# Reshaping a minibinder for a bacterial DNA repair methyltransferase

The target was a bacterial methylated-DNA--protein-cysteine methyltransferase.

Target sequence: MATPLFHTEFDSPVGPITLQGDGTHLTGLHFPSHRHWRGVPEGSQRSDDLFHEARRQLSEYFQGTRQSFDLPLRPTGTPFQQRVWDELLRIPFGETQSYAELARRVGNPAATRAVGAANGRNPISIIIPCHRVIATSGVLTGYGGGLERKRQLLALEERLPPSRSSSQRVLFEVNAGSSVPVTGG

Starting binder sequence: MYTYNGYTIWDFGPPTLRRESKDRFRARKILWVRDPEGNLTMYIIDLIFNRKTGKLRAELTEKPLR

The predicted pose of the binder on its target:
């Protein structure tokens, strides 16, 4: 007997997310028009309750309070894809690796192109952090949810913005016990 | 998620606290805002307290993402 499939939706600032699972493990996280994703399978059942913990952890991630996920995952793929995705899980929040570094970590330094392809076929975006792999030049490539979303996720994970595209300013500064704010905007 | 005058605001919860050093503490709030034209900006509001000097500073980081 085939195991039933389940799904839910999560509203995120980087776009609506569809979560998929088998009742025990998370098997998918996709954006609309996600590359290589064929949509929710026929017969999949909507269940918000099965994804309560995943939804909670995603909220914490976008709030900036969660840097790693603790969820049971079962991504479907070839043994090579599984090795790539396992190495992605080792890339810490706020860090990035090159495709060449990832190829070395999976034990095949000559397989940079194949590693990039496996990275782009990650079925559980964000949680398996394929957005953390970039070209050595810093150019963004190969994200199934779109390069704009990859940029947005990386910006969240930096915590302090690059000086080129963002700004920081002091709104006020006071001594404790003082109520007179500094003028500013 | 809040919507007002074509703006969409995601507020996922209360500020977080982080100790930056023995005497320096940061309370951080992140807000995601999409304007009516679809431009997404992440706002980071920090309150930074230094318990040794008694100074409290508020900073705003504006990070356009589109």
């Amino acid at each position: 007997m085939a195991t039933p499939l389940f799904h839910t939706e999560f509203d995120s600032p980087v776009g609506p997310i569809t979560l998929q699972g088998d009742g025990t493990h998370l098997t998918g996280l996709h954006f609309p028009s996600h590359r290589h994703w064929r949509g929710v399978p026929e017969g999949s059942q909507r269940s918000d309750d099965l994804f309560h913990e995943a939804r909670r952890q995603l909220s914490e991630y976008f709030q900036g309070t969660r840097q790693s996920f603790d969820l049971p995952l079962r991504p479907t793929g070839t043994p090579f894809q599984q090795r790539v995705w396992d190495e992605l899980l080792r890339i810490p929040f706020g860090e990035t690796q090159s495709y060449a570094e990832l190829a070395r970590r999976v034990g095949n330094p000559a397989a940079t192109r194949a590693v990039g392809a496996a990275n782009g076929r990650n079925p559980i975006s964000i949680i398996i952090p394929c957005h953390r792999v970039i070209a050595t030049s810093g150019v963004l490539t190969g994200y199934g949810g779109g390069l704009e979303r990859k940029r947005q996720l990386l910006a969240l994970e930096e915590r302090l913005p690059p000086s080129r595209s963002s700004s920081q300013r002091v709104l006020f500064e006071v001594n404790a016990g003082s109520s007179v704010p500094v003028t500013g905007g | 998620m809040y919507t007002y005058n074509g703006y969409t605001i995601w507020d996922f919860g209360p500020p977080t606290l982080r100790r930056e050093s023995k005497d320096r503490f940061r309370a951080r709030k992140i807000l995601w805002v999409r304007d009516p034209e679809g431009n997404l900006t992440m706002y980071i509001i920090d309150l930074i307290f230094n318990r040794k000097t008694g100074k409290l500073r508020a900073e705003l980081t504006e990070k356009p993402l589109r």

Every structure and every effect on binding described here came from computation, not from experiment.

## The binder's strands and their target partners

The first variant made four swaps in the starting binder, W10→F, G13→N, M42→W and F49→Y, and it ranked far worse. Binder W10 had hydrogen-bonded to target D11 and rested against S12 and P13, while the other three residues had only grazed the target. The new complex could not be modelled reliably, so the contacts did not reveal which swap was responsible. The starting design remained the template, meaning the best design so far, on which each new variant was built.

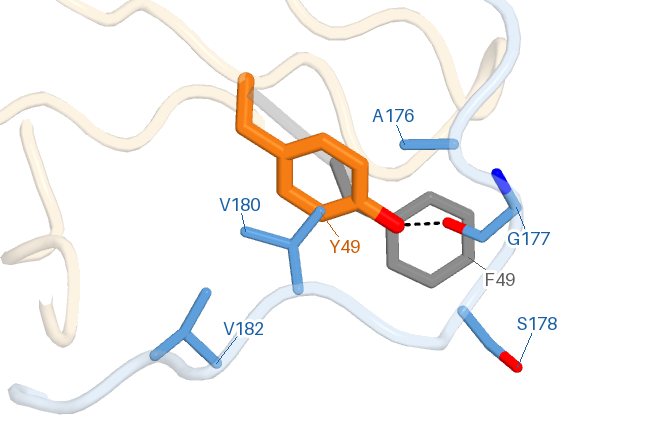
The F49→Y swap near target A176, G177 and S178, with the old side chain in gray, the new one in orange and target residues in blue. Here and below, any dashes link polar atoms that lie close in one sampled model; the text goes by what most predictions agree on, which may be fewer bonds.

A58→L left predicted binding essentially unchanged. Binder A58 lay in the sixth strand, whose backbone paired with the target's, here at L171 and F172. Leucine preserved that pairing and extended the side-chain contact from target F172 to L171 as well. The extra nonpolar contact brought no clear benefit, and alanine stayed.

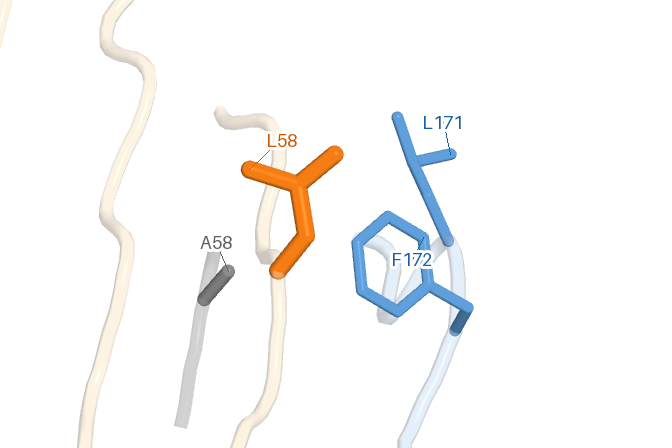
The A58→L swap beside target L171 and F172.

With R34→A, L40→Q, M42→S and E59→V together, predicted affinity fell. In the template, binder R34 had hydrogen-bonded to the backbone of target P13, L40 had leaned on target P13 and Q152, and E59 had hydrogen-bonded to target Q168. Alanine and valine side chains cannot make such bonds, and the other two swaps made nonpolar positions polar. Any of these could have mattered, but the variant had no dependable bound structure to check, and it was dropped.

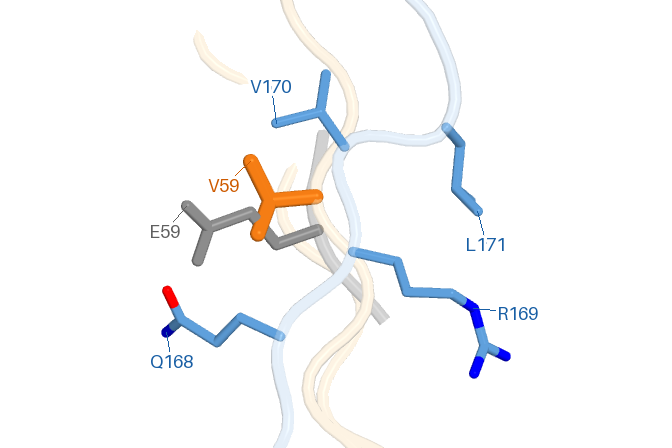
The E59→V swap with target Q168, R169, V170 and L171.

T16→V, in the binder's third strand, ranked about level with the template. Valine resembles threonine in shape, with a methyl in place of the hydroxyl, and both sat against target T65. The hydroxyl therefore seemed to contribute little, and the swap was not adopted.

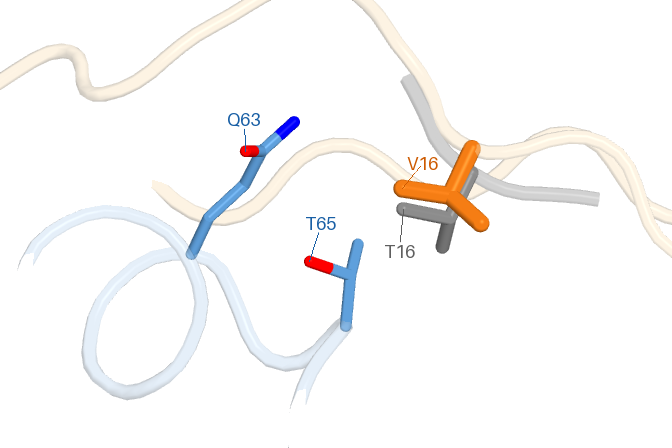
The T16→V swap near target Q63 and T65.

The combination of L40→Y, K55→A, E62→S and R66→M was disfavored by the calculation. It put a bulkier ring where binder L40 had met target P13 and Q152, and removed the charge behind the salt bridge from binder R66 to target E148. Binder E62 had bonded to target S167 through its backbone, which serine could in principle still do. With the variant's placement uncertain, the cause stayed unresolved and the template stood.

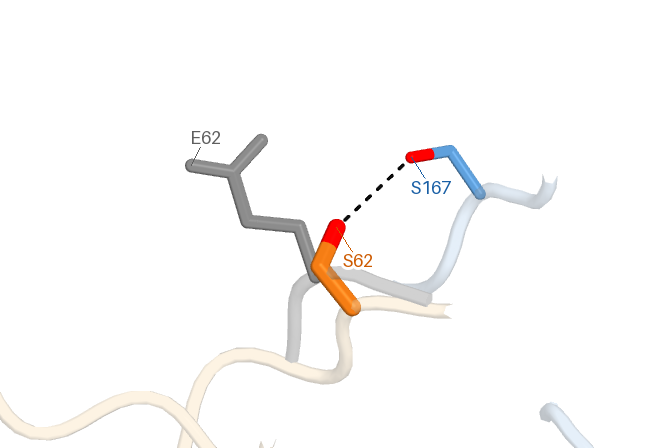
The E62→S swap next to target S167.

## Against the target's helices

W32→Y, in the binder's fourth strand, greatly improved predicted binding. Tyrosine did what tryptophan had done, nestling against target P13, F62 and L156 and hydrogen-bonding to the backbone of F62. Both side chains offer an aromatic face and a hydrogen-bond donor, which suits a nonpolar patch with an available carbonyl. Farther away, binder G54 and E62 gained backbone hydrogen bonds with target G177 and S167, and binder L56 reached target A176, while binder K63 lost touch with target S166. The local contacts did not explain so large a gain, though the smaller ring may have let the binder settle more comfortably. This variant became the template.

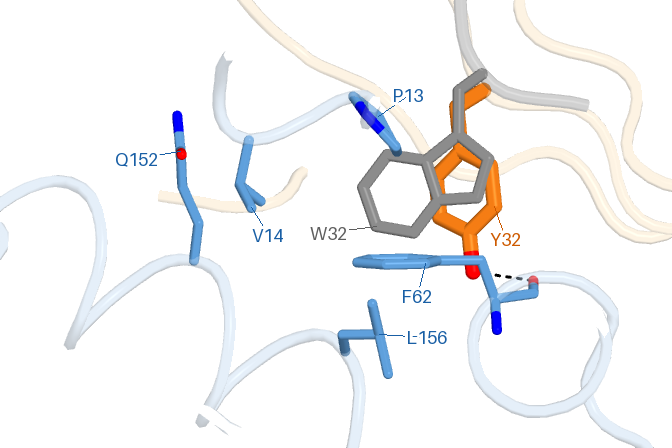
The W32→Y swap among target P13, V14, F62, Q152 and L156.

Next came K52→H, E59→M, K63→Q and R66→M, which together were expected to reduce affinity. In the new template, binder K63 hydrogen-bonded to the backbone of target A155, L156 and E158, where a helix gave way to a loop. Glutamine engaged target R159 instead. Binder M59 traded the hydrogen bond to target Q168 for packing against Q168 and V170, and binder Y32 lost contact with target L156. New contacts around target L160 apparently did not compensate, and none of the swaps was kept.

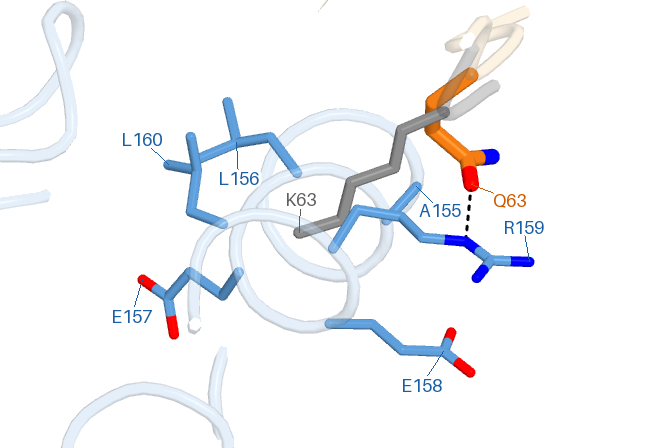
The K63→Q swap beside target residues A155 through L160.

K63→I alone sharply reduced predicted binding. Isoleucine lay against target R159 but made none of lysine's hydrogen bonds, and neighboring binder E62 lost its backbone pairing with target S167. Carbonyls at the end of a helix lack their usual partners and welcome a positively charged donor, so losing that match probably explained the drop. Even a restored salt bridge from binder R66 to target E148 did not offset it, and lysine stayed.

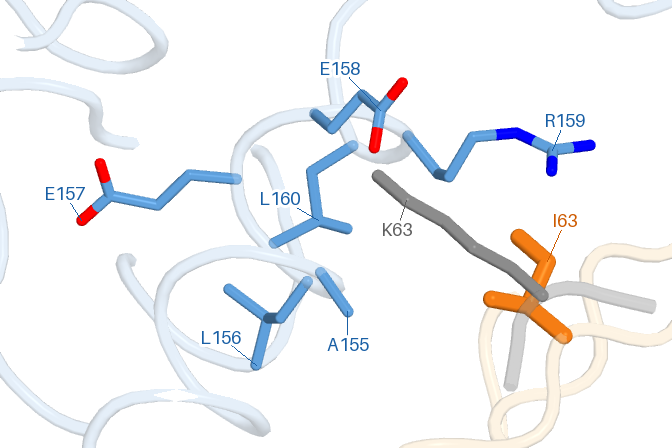
The K63→I swap with target A155, L156, E158, R159 and L160.

## Along the target's C-terminal strand

A variant carrying R28→W, G54→L, L56→Y and E59→F ranked worse. The larger side chains found some new partners: binder W28 met target P162, and F59 lay over target Q168 and V170. However, binder position 59 lost its hydrogen bond to target Q168, and positions 54 and 62 lost backbone bonds to target G177 and S167. The strand pairing seemed to have frayed at both ends, and the variant was set aside.

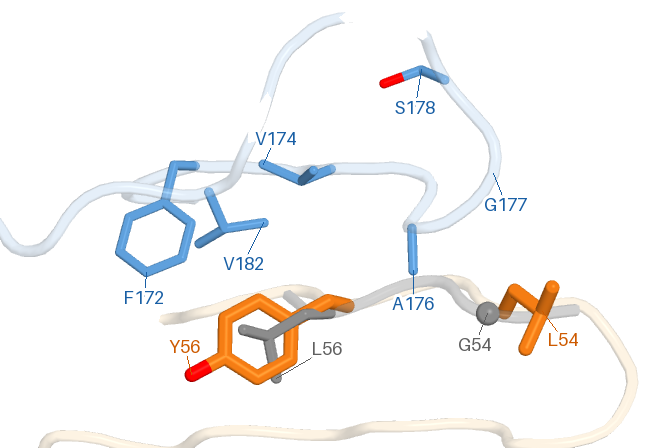
The L56→Y and G54→L swaps near target F172, V174, A176 and G177.

On its own, L56→Y made no appreciable difference to predicted affinity. Tyrosine kept the backbone bond to target V174 but gave up leucine's packing against V174 and A176, and binder G54 lost its bond to target G177. Those contacts appeared dispensable, and this swap alone could not account for the previous decline. The template kept leucine.

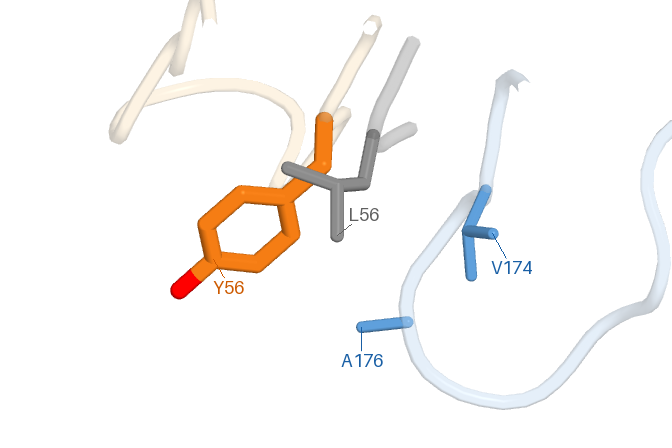
The L56→Y swap beside target V174 and A176.

Combining W10→F, L17→F, L47→A and K63→R left the ranking about the same. Binder F10 still covered target S12 and P13 but, lacking tryptophan's ring NH, lost the hydrogen bond to D11. Binder position 17 made no lasting contact either way, and A47 fell short of target F172. Arginine took over lysine's role, bonding to the backbone of target A155, E158 and R159. The swaps may each have been neutral or may have cancelled out, and none was carried forward from this variant.

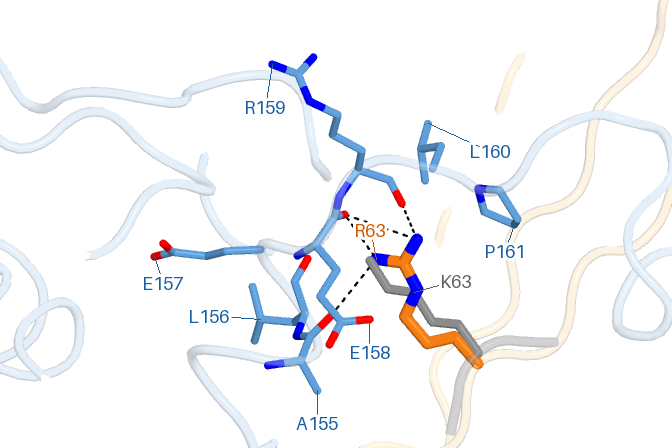
The K63→R swap alongside target residues A155 through P161.

When L47→A was tried by itself, predicted binding was again about unchanged. Shortening this fifth-strand side chain removed its contact with target F172, and a few contacts along the binder's sixth strand lapsed too. Leucine seemed to touch the target here without contributing much, although it remained in the template.

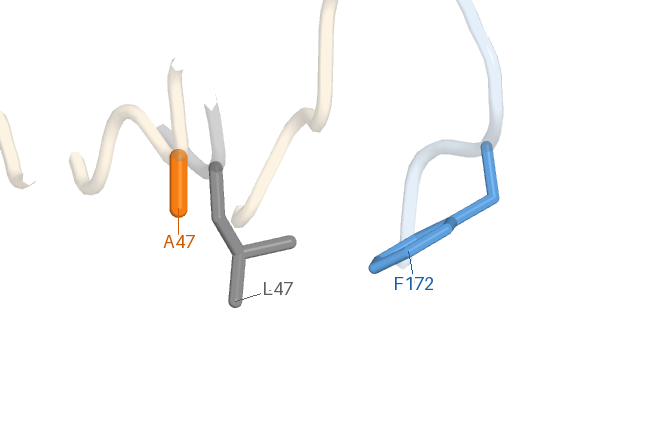
The L47→A swap near target F172.

G54→S was neither favored nor disfavored by the calculation. Serine held the backbone bond to target A176 and lay against G177 instead of hydrogen-bonding to it. This end of the strand apparently had room for a small side chain but gained nothing from it, so glycine stayed.

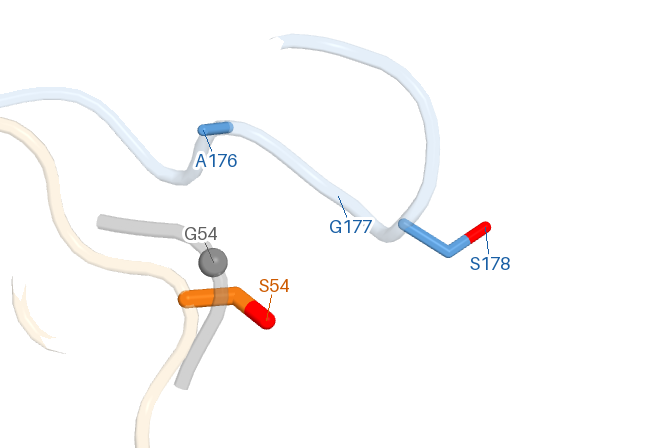
The G54→S swap with target A176, G177 and S178.

## The target's loops around P13 and R159

Predicted affinity fell with F12→M, T53→S, K55→S and L56→R. Binder F12 had reached from a loop to target F10, P13, S59, F62 and Q63, and methionine retained all of these except S59. Binder R56 lost leucine's packing against target V174 and A176, while binder G54 lost its backbone bonds to target A176 and G177. Either the missing aromatic ring or the loosened strand end could have been responsible, and the template was retained.

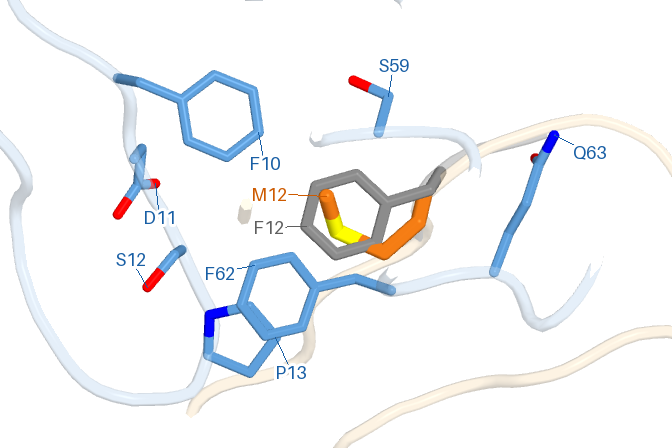
The F12→M swap among target F10, P13, S59, F62 and Q63.

The set T8→K, E20→D, F49→L and K63→R improved predicted binding. Binder positions 8 and 20 had no persistent target contact before or after, and position 49 only brushed target A176. Binder R63 again bonded to the backbone of target A155, E158 and R159. Binder K55 gained contact with target E173, while a few other contacts along that strand disappeared. Since K63→R had also appeared in a neutral variant and was never tested alone, it could not take the credit, and the contacts did not clearly explain the gain. All four swaps entered the template.

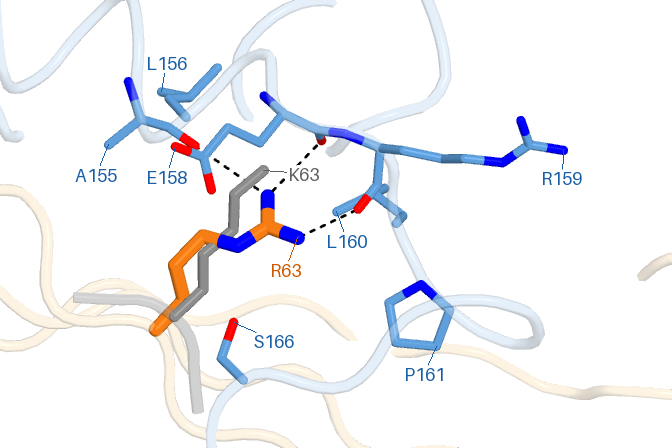
The K63→R swap with target A155, L156, E158, R159 and L160.

## The whole interface

That last template was the best design overall and ranked far better than the start. It carried T8→K, E20→D, W32→Y, F49→L and K63→R, and its interface was predicted with confidence.

Final binder sequence: MYTYNGYKIWDFGPPTLRRDSKDRFRARKILYVRDPEGNLTMYIIDLILNRKTGKLRAELTERPLR

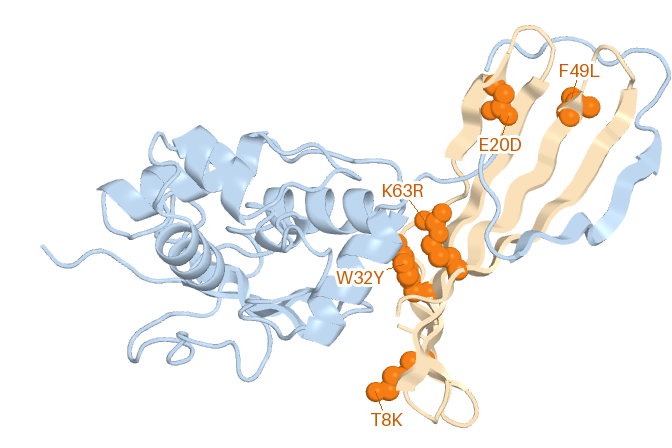
The final complex, with the target in pale blue, the binder in pale orange and side chains that differ from the start as orange spheres.

The predictions favored a binder that engaged three parts of this target. The first was the nonpolar patch around target P13, F62 and L156, covered by binder W10, F12, Y32, L40 and M42. Tyrosine at position 32, an aromatic donor smaller than tryptophan, was the only single swap that gave a clear gain. Variants that altered binder F12, L40 or M42 all ranked lower, though always alongside other swaps.

The second was the target backbone from A155 to R159, where the calculation favored a long, positively charged donor, lysine or arginine, at binder position 63. The third was the target's stretch from S167 to A176, paired backbone to backbone with binder residues 54 to 62. There, the single swaps at positions 54, 56 and 58 were tolerated without benefit, and every variant that replaced E59, the partner of target Q168, ranked worse, again in combination.

The predictions argued most directly against a nonpolar side chain such as isoleucine at binder position 63. More tentatively, they disfavored adding several bulky groups at once, or any set of swaps that bought extra packing at the cost of hydrogen bonds along the paired strands.